The target is a DUF465 domain-containing protein, and the sequence used here may be just one domain of it. The binding site is a helical surface where leucines and a phenylalanine lie among charged side chains.

Target sequence: MAEQDERELQAELARLQQEHRDLDAAIDALHQSPAPDLLRLQRLKKRKLLLRDRIAFIEDQITPDIIA

The binder is a nanobody (VHH) of 123 residues, which starts as: QVQLQESGGGLVQAGGSLRLSCTTSGRGLGGILYSWFRQAPGEEREFVGAISGLRGYTYYADSVKGRFTISRDNAKNTFYLQMNSLKTEDTAVYYCAAEVFSGPSVNDSEEYWGQGTQVTVSS

The two are predicted to dock like this:
């Protein structure tokens, strides 16, 4: 992989990982509410799923499985 | 433009099982989030669960966790909702939905919906 392409993937990975941490904090805050907004909570958890999918895809581009 | 069509709804007795299918067509299956929702008469639409398009990560509403399973078959452009141990309160119109990237960020997405399929659970 070209050095510039890997640097760009690393930058996107870092941004997505930060967003994932921010989503975790937002989800935790909603769970601590005595009457949480269930629709908003579910939207954040759906977003987290999509984010995990994208993060895993980028991680594979940076460190591919060399056995296969 | 993504198009969705549910199938597999029907009448089933409490304690029984039913599998719903959602067939997708159109662009961009990668990076898509596939979801199931339901709406009972006089109630707001309720999230049931979701599966991610690349790695198949799942998330379920607490009300169905342990009883419902979402899976997908990319070769058939179809994802499924397996409903076990059905209860009368599961009676609803079930909708499938897909979120597709519309830009370079995961924040830029569009949501597409099916027309719904009726599930009726009798006691």
């Amino acid at each position: 992989m070209a050095e510039q392409d890997e640097r760009e993937l690393q930058a996107e990975l870092a941004r997505l990982q930060q967003e994932h941490r921010d989503l975790d904090a937002a989800i935790d805050a909603l769970h601590q509410s005595p009457a949480p907004d269930l629709l908003r909570l579910q939207r954040l958890k759906k977003r987290k799923l999509l984010l995990r999918d994208r993060i895993a895809f980028i991680e594979d581009q940076i460190t591919p499985d060399i056995i296969a | 433009q993504v198009q969705l069509q549910e199938s597999g709804g029907g009448l089933v007795q409490a304690g029984g099982s039913l599998r719903l299918s959602c067939t997708t067509s159109g662009r961009g299956l990668g990076g898509i989030l596939y979801s199931w929702f339901r709406q009972a008469p006089g109630e707001e639409r309720e999230f049931v669960g979701a599966i991610s398009g690349l790695r198949g990560y799942t998330y379920y509403a607490d009300s169905v966790k342990g009883r419902f399973t979402i899976s997908r078959d990319n070769a058939k452009n179809t994802f499924y909702l397996q409903m076990n141990s059905l209860k009368t309160e599961d009676t609803a119109v079930y909708y499938c939905a897909a979120e597709v990237f519309s830009g370079p960020s995961v924040n830029d997405s569009e949501e597409y919906w099916g027309q719904g399929t009726q599930v009726t659970v009798s006691s």

Numbering runs sequentially along each chain and follows no antibody scheme. All structures and outcomes here are computed, so each verdict rests on a prediction and not on an assay.

At the start, the binder's CDR2 loop lies against the target's D53, CDR1 meets the target's K46 and L49, and CDR3 reaches the target's R47, L50 and L51. Each candidate carries substitutions chosen by a script and is compared with the template, the best design so far. Substituted residues always belong to the binder.

## Candidate 1: CDR2 tyrosine

What does Y57->Q do, given that this CDR2 tyrosine rests against the target's L49, R52 and D53?

The candidate ranks worse, and the model cannot place it reliably. Glutamine probably lacks the broad face that the ring lays over these side chains.

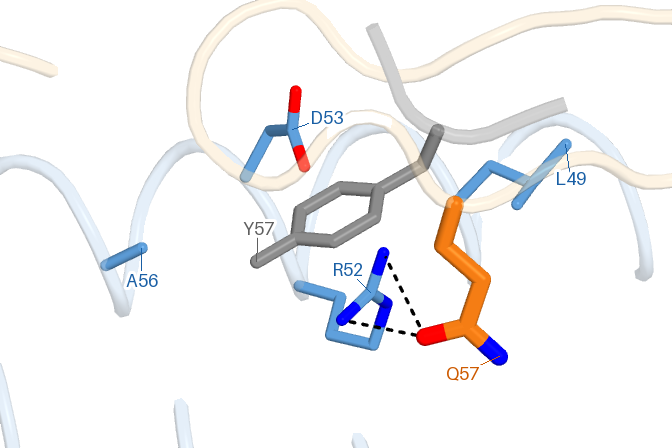
Y57->Q beside the target's L49, R52 and D53, with the old side chain gray, the new one orange and target residues blue. In every panel, a dashed line is a polar contact in that particular model; only those that persist from model to model count as bonds in the text.

## Candidate 2: CDR3 glutamate

E99 in CDR3 only grazes the target's K46. How does E99->W fare?

It is expected to be a weaker binder, and its pose is uncertain. Tryptophan removes a negative charge near a lysine and adds bulk, either of which may be responsible.

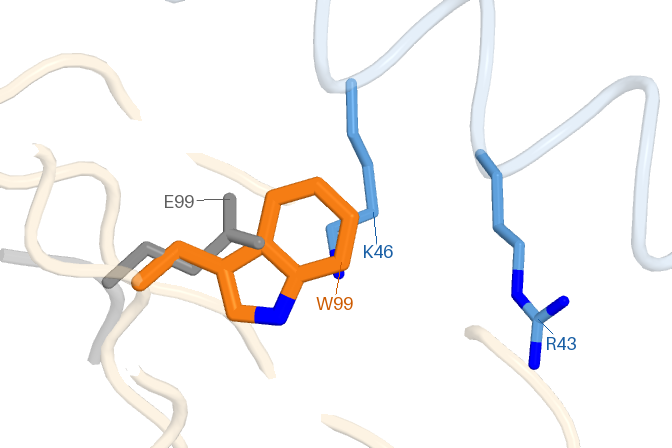
E99->W, laid onto the template's pose, near the target's R43 and K46.

## Candidate 3: Two serines

S35 in CDR1 brushes the target's K46, while S52 in CDR2 sits against the target's D53 and hydrogen-bonds to it. What follows from S35->E + S52->N?

The pair is predicted to be damaging, and no dependable complex emerges. Asparagine may spoil the hydrogen-bond geometry, but the two effects cannot be separated.

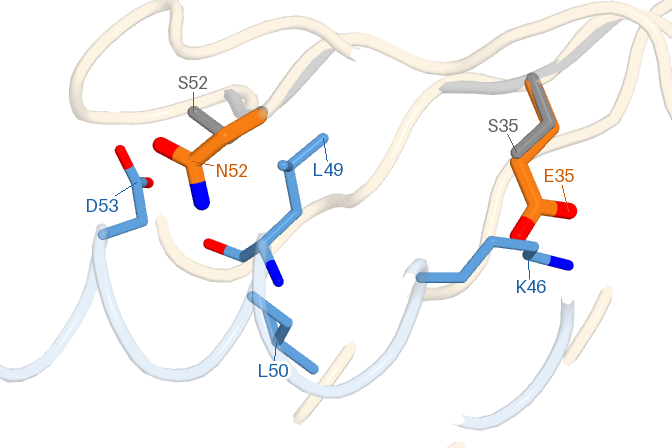
S35->E + S52->N, overlaid on the template's pose, with the target's K46 and D53.

## Candidate 4: CDR1 leucine

What happens with L33->E, at a CDR1 position that lies against the target's K46 and L49?

This candidate ranks worse and has no settled pose. Although glutamate could in principle pair with the lysine, the spot seems to prefer nonpolar contact with the target's leucine and the lysine's hydrocarbon stem.

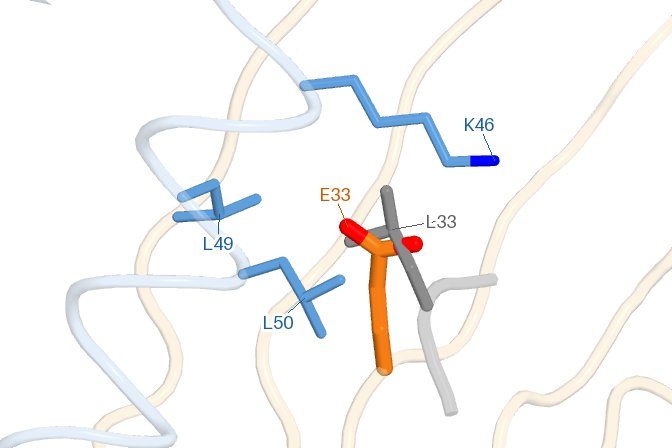
L33->E beside the target's K46, L49 and L50.

## Candidate 5: CDR2 isoleucine

I51 in CDR2 makes only glancing contact with the target's L49. What is the effect of I51->W?

A weaker binder is expected, with no clear placement. So slight a contact explains little, though the large ring may disturb the nanobody's own packing beneath CDR2.

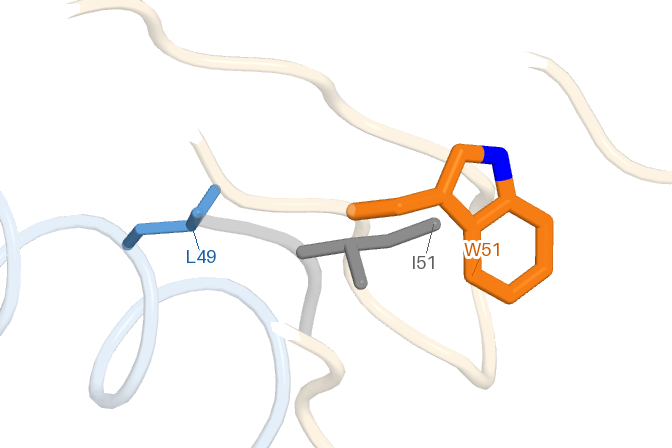
I51->W near the target's L49.

## Candidate 6: A CDR2 pair

R55 in CDR2 forms a salt bridge with the target's D60, and both touches and hydrogen-bonds to the target's D53 and A56. With I51 just reaching the target's L49, how does I51->W + R55->N rank?

It ranks worse, and the model leaves its position unresolved. Losing the salt bridge could contribute, but the tryptophan is unfavorable alone, so the arginine's share is unknown.

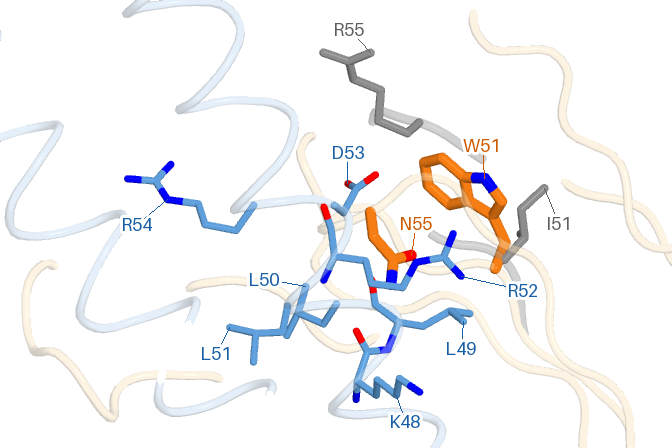
I51->W + R55->N, placed on the template's pose, with the target's L49, R52 and D53.

## Candidate 7: Leucine at 52

What comes of S52->L, which replaces the CDR2 serine hydrogen-bonded to the target's D53?

The substitution is predicted to be damaging and yields no trustworthy pose. Leucine's side chain cannot donate a hydrogen bond, and it probably crowds the aspartate with nonpolar bulk.

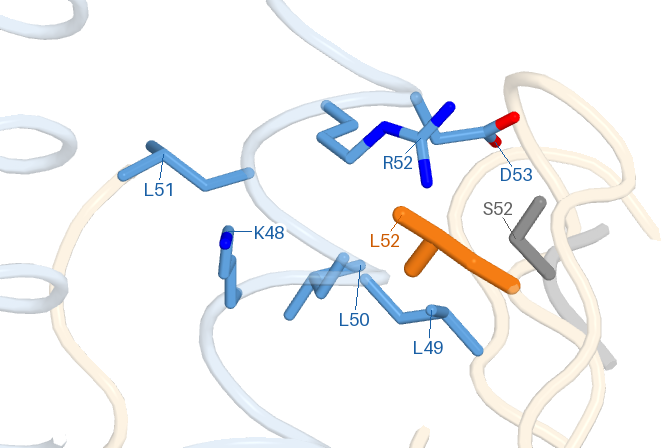
S52->L, overlaid on the template's pose, facing the target's L49 and D53.

## Candidate 8: Positions 34 and 109

Neither Y34 in CDR1 nor S109 in CDR3 keeps a consistent contact with the target. What does Y34->V + S109->T do?

The candidate ranks better and becomes the template. V34 still has no lasting contact, and T109 only skims the target's L50. Elsewhere, the binder's G53 gains a backbone hydrogen bond to the target's D53, and its Y59 reaches the target's Q42. The binder's L54 and Y57 stop packing against the target's D53 and L49, respectively, and its E111 loses a salt bridge to the target's K46. The loops may be settling differently, but neither substitution can be credited alone.

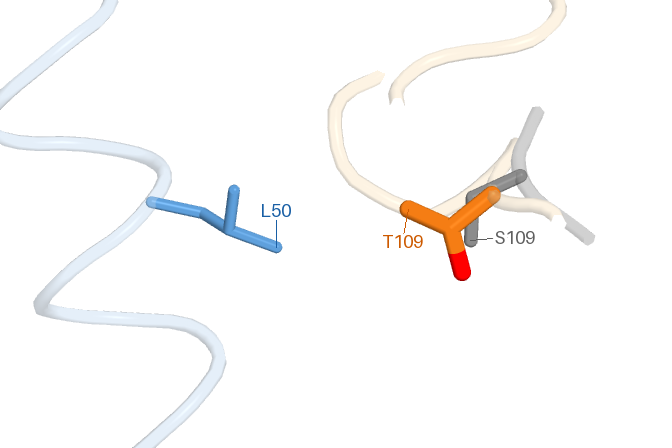
S109->T near the target's L50.

## Candidate 9: Two amides

L33 now touches the target's K46, L49 and L50, while Y59 in CDR2 covers the target's Q42, K45 and L49. How does L33->Q + Y59->N fare?

It is expected to be a far weaker binder, with no reliable pose. Both substitutions put polar amides around the target's L49, plausibly stripping away its nonpolar cover.

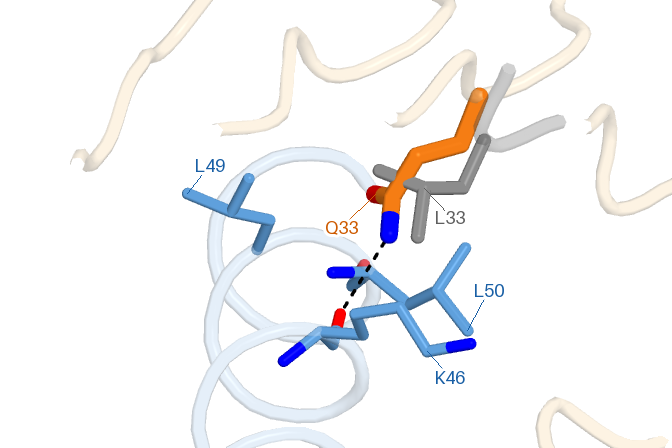
L33->Q with the target's K46, L49 and L50.

## Candidate 10: Glycine at 52

What if S52->G removes the side chain that hydrogen-bonds to the target's D53?

The candidate ranks far worse, and its placement is doubtful. Glycine cannot crowd anything, so the likely cause is the missing hydroxyl, perhaps along with a looser loop.

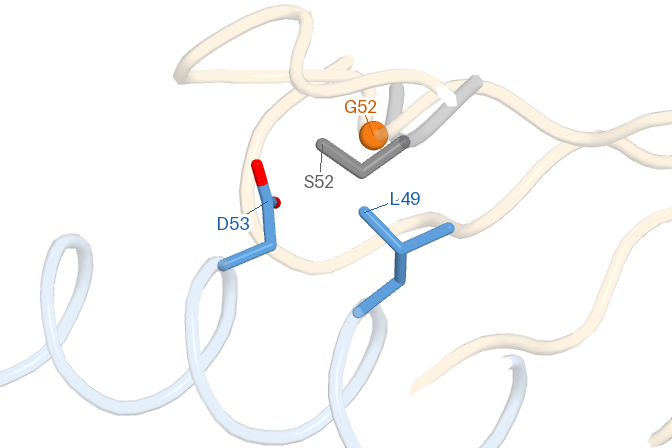
S52->G beside the target's L49 and D53.

## Candidate 11: Isoleucine at 30

G30 in CDR1 has no regular partner on the target. What does G30->I bring?

It is predicted to be advantageous and is carried forward. I30 leans on the target's F57, and the binder's L54 again packs against the target's D53. Covering the aromatic ring with a hydrophobic side chain probably extends the interface.

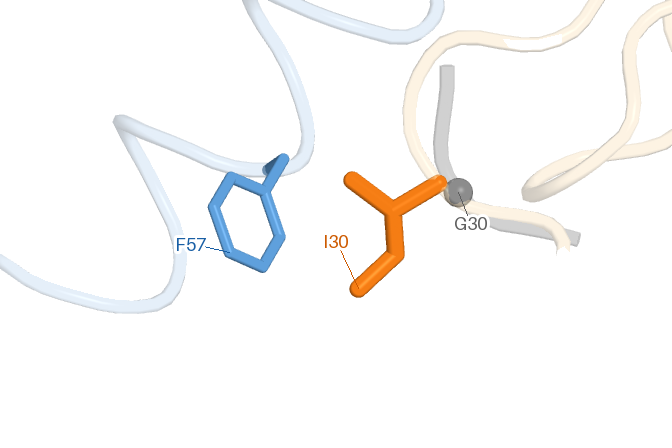
G30->I next to the target's F57.

## Candidate 12: CDR2 glycine

The binder's G53, in CDR2, makes a backbone hydrogen bond with the target's D53. How does G53->E compare?

It ranks worse, although the hydrogen bond survives. The cost may come from placing a negative charge near the aspartate, or from forcing a side chain into a turn that suits glycine.

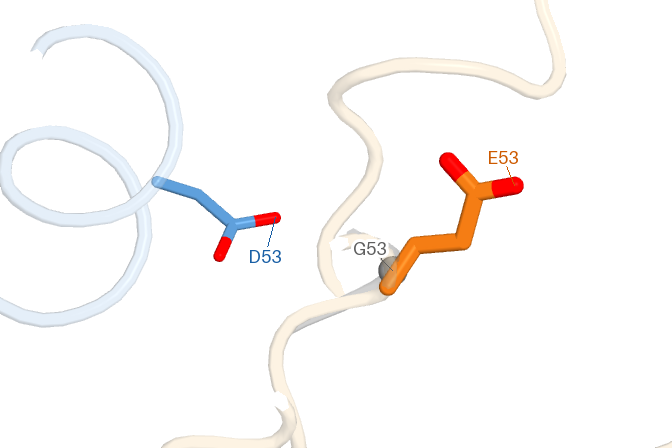
G53->E beside the target's D53.

## Candidate 13: Positions 33 and 53

With L33 against the target's K46, L49 and L50, and G53 hydrogen-bonded to the target's D53, what does L33->Y + G53->R do?

A much weaker binder is expected, and the model finds no convincing arrangement. Arginine complements the aspartate's charge, but both new side chains are larger, and either might obstruct a close fit.

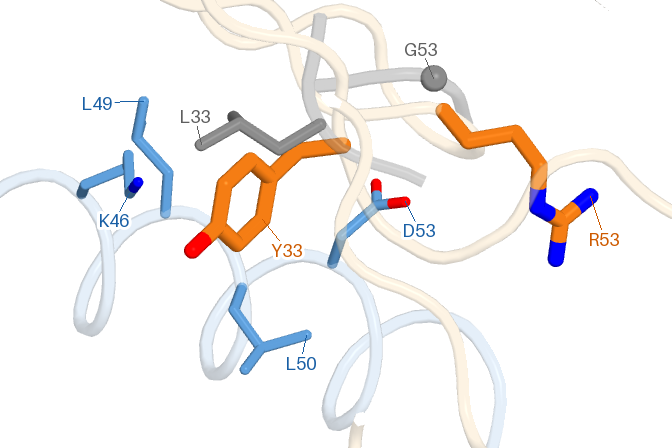
L33->Y + G53->R with the target's K46, L49, L50 and D53.

## Candidate 14: Positions 32 and 52

I32 in CDR1 lightly touches the target's L50 and D53, while S52 nestles against the target's L49 and D53 and keeps its hydrogen bond. What is the result of I32->H + S52->R?

The pair is predicted to be severely damaging, leaving the pose undetermined. Arginine is probably too long for the serine's niche despite its positive charge, though histidine may also contribute.

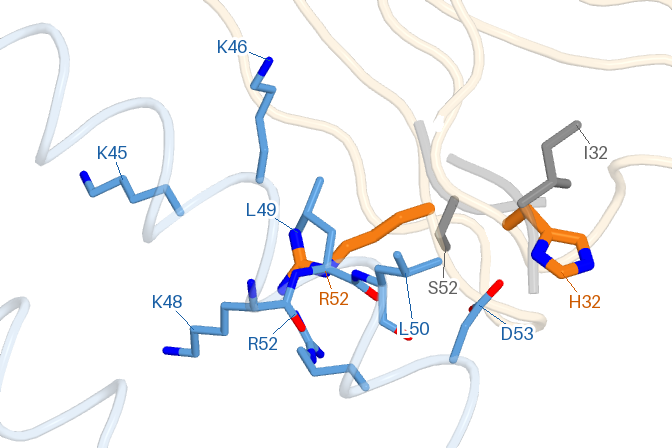
I32->H + S52->R, laid onto the template's pose, with the target's L49, L50 and D53.

## Candidate 15: Isoleucine at 31

G31 in CDR1 makes marginal contact with the target's L50. How does G31->I rank?

It ranks far worse and cannot be placed with confidence. Unlike its neighbor at 30, this position may lack room for a branched side chain or need a backbone shape that favors glycine.

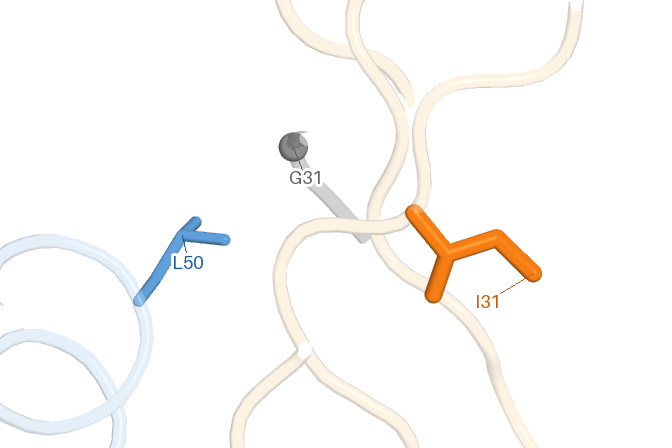
G31->I, overlaid on the template's pose, near the target's L50.

## Candidate 16: Tyrosine and proline

Y59 lies across the target's Q42, K45 and L49, and P104 in CDR3 has a backbone hydrogen bond to the target's R54. What happens with Y59->L + P104->E?

The pair is predicted to be tolerated, ranking about the same, and the template stays. L59 meets the target's K45, K46 and L49, while E104 has no persistent contact. Leucine seems an adequate stand-in for the ring, although opposing effects could be cancelling.

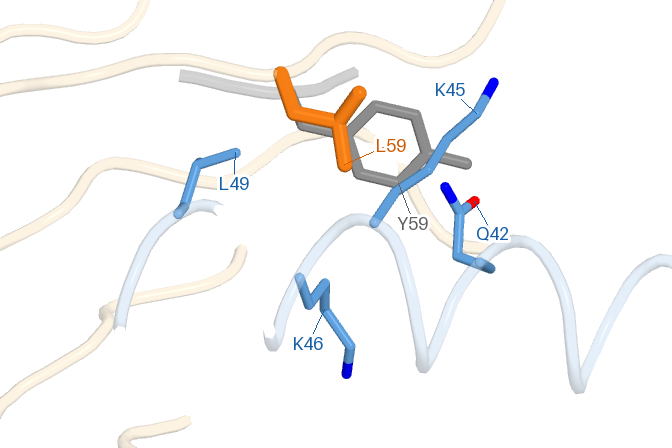
Y59->L with the target's Q42, K45, K46 and L49.

## Candidate 17: CDR3 phenylalanine

What does F101->M do, where the CDR3 ring presses on the target's L50 and R54?

The candidate is expected to be a stronger binder and takes over as the template. M101 keeps only the contact with the target's L50, which the binder's V106 now also touches. Flexible methionine may let the loop close more snugly around that leucine.

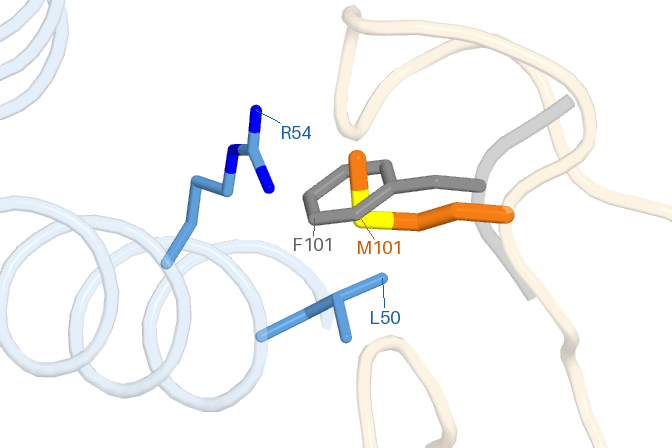
F101->M beside the target's L50 and R54.

## Candidate 18: Positions 33 and 109

L33 rests on the target's K46 and L49, and T109 grazes the target's L50. How does L33->Q + T109->R fare?

It ranks far worse, with no credible pose. Every candidate that replaces L33 loses ground, which points to the missing leucine, but the arginine is not tested alone.

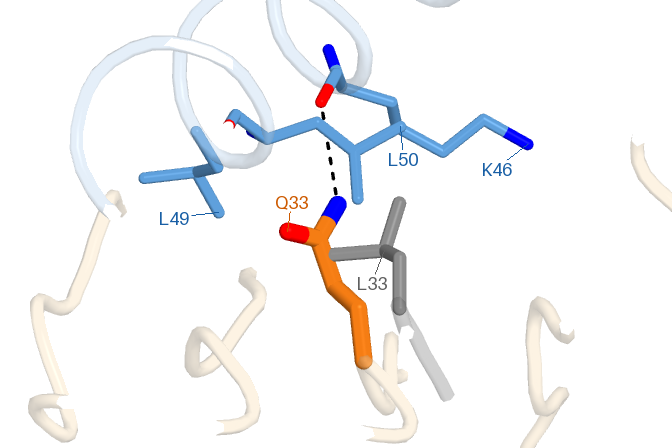
L33->Q near the target's K46, L49 and L50.

## Candidate 19: Methionine at 52

S52 touches the target's L49 and hydrogen-bonds to the target's D53. What follows from S52->M?

The substitution is predicted to be highly damaging, and the modelled complex is unreliable. Methionine is flexible, but it probably fails by adding bulk while giving up the hydroxyl.

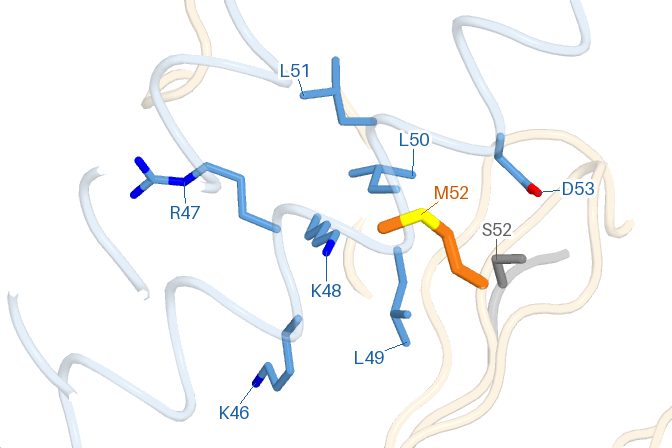
S52->M, placed on the template's pose, with the target's L49, L50 and D53.

## What the predictions favor

The best design overall is candidate 17, which carries G30->I + Y34->V + F101->M + S109->T and ranks far better than the start. Its interface is predicted with confidence.

Final sequence: QVQLQESGGGLVQAGGSLRLSCTTSGRGLIGILVSWFRQAPGEEREFVGAISGLRGYTYYADSVKGRFTISRDNAKNTFYLQMNSLKTEDTAVYYCAAEVMSGPSVNDTEEYWGQGTQVTVSS

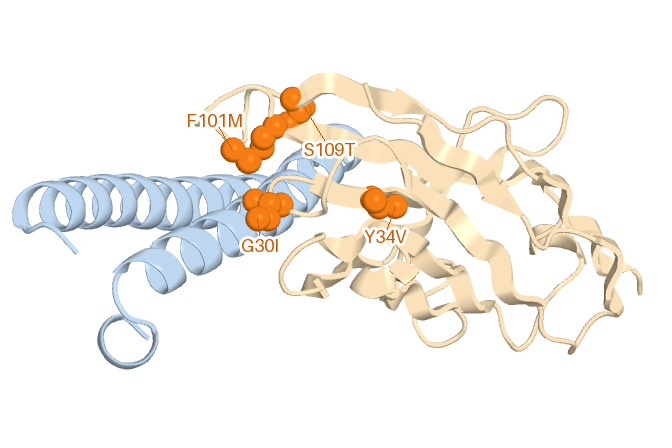
The whole final complex, with the target pale blue, the binder pale orange and the side chains that differ from the start as orange spheres.

The predictions favor a close polar fit around the target's D53. The binder supplies serine at 52 and backbone hydrogen bonds from G53, L54 and R55. Serine appears to offer both the size and the hydroxyl needed, since smaller and larger replacements alike rank worse.

Around this center, they favor hydrophobic cover. The binder's L33 and Y59 lie on the target's L49, its M101 and V106 on the target's L50, and its I30 and L54 on the target's F57. Tyrosine is preferred to glutamine at binder position 57, while leucine may serve at 59. The binder's V34 and T109 are favored as a pair, despite little direct contact.

Charges pair up on either side in the final model, the binder's E99 with the target's K46 and its R55 with the target's D60. Even so, the predictions argue against swapping a close-fitting residue for a charged one merely because an opposite charge is nearby. In the binder, they disfavor polar replacements for L33, tryptophan at 51 or 99, bulky side chains in place of G31 or G53, and every tested replacement of S52.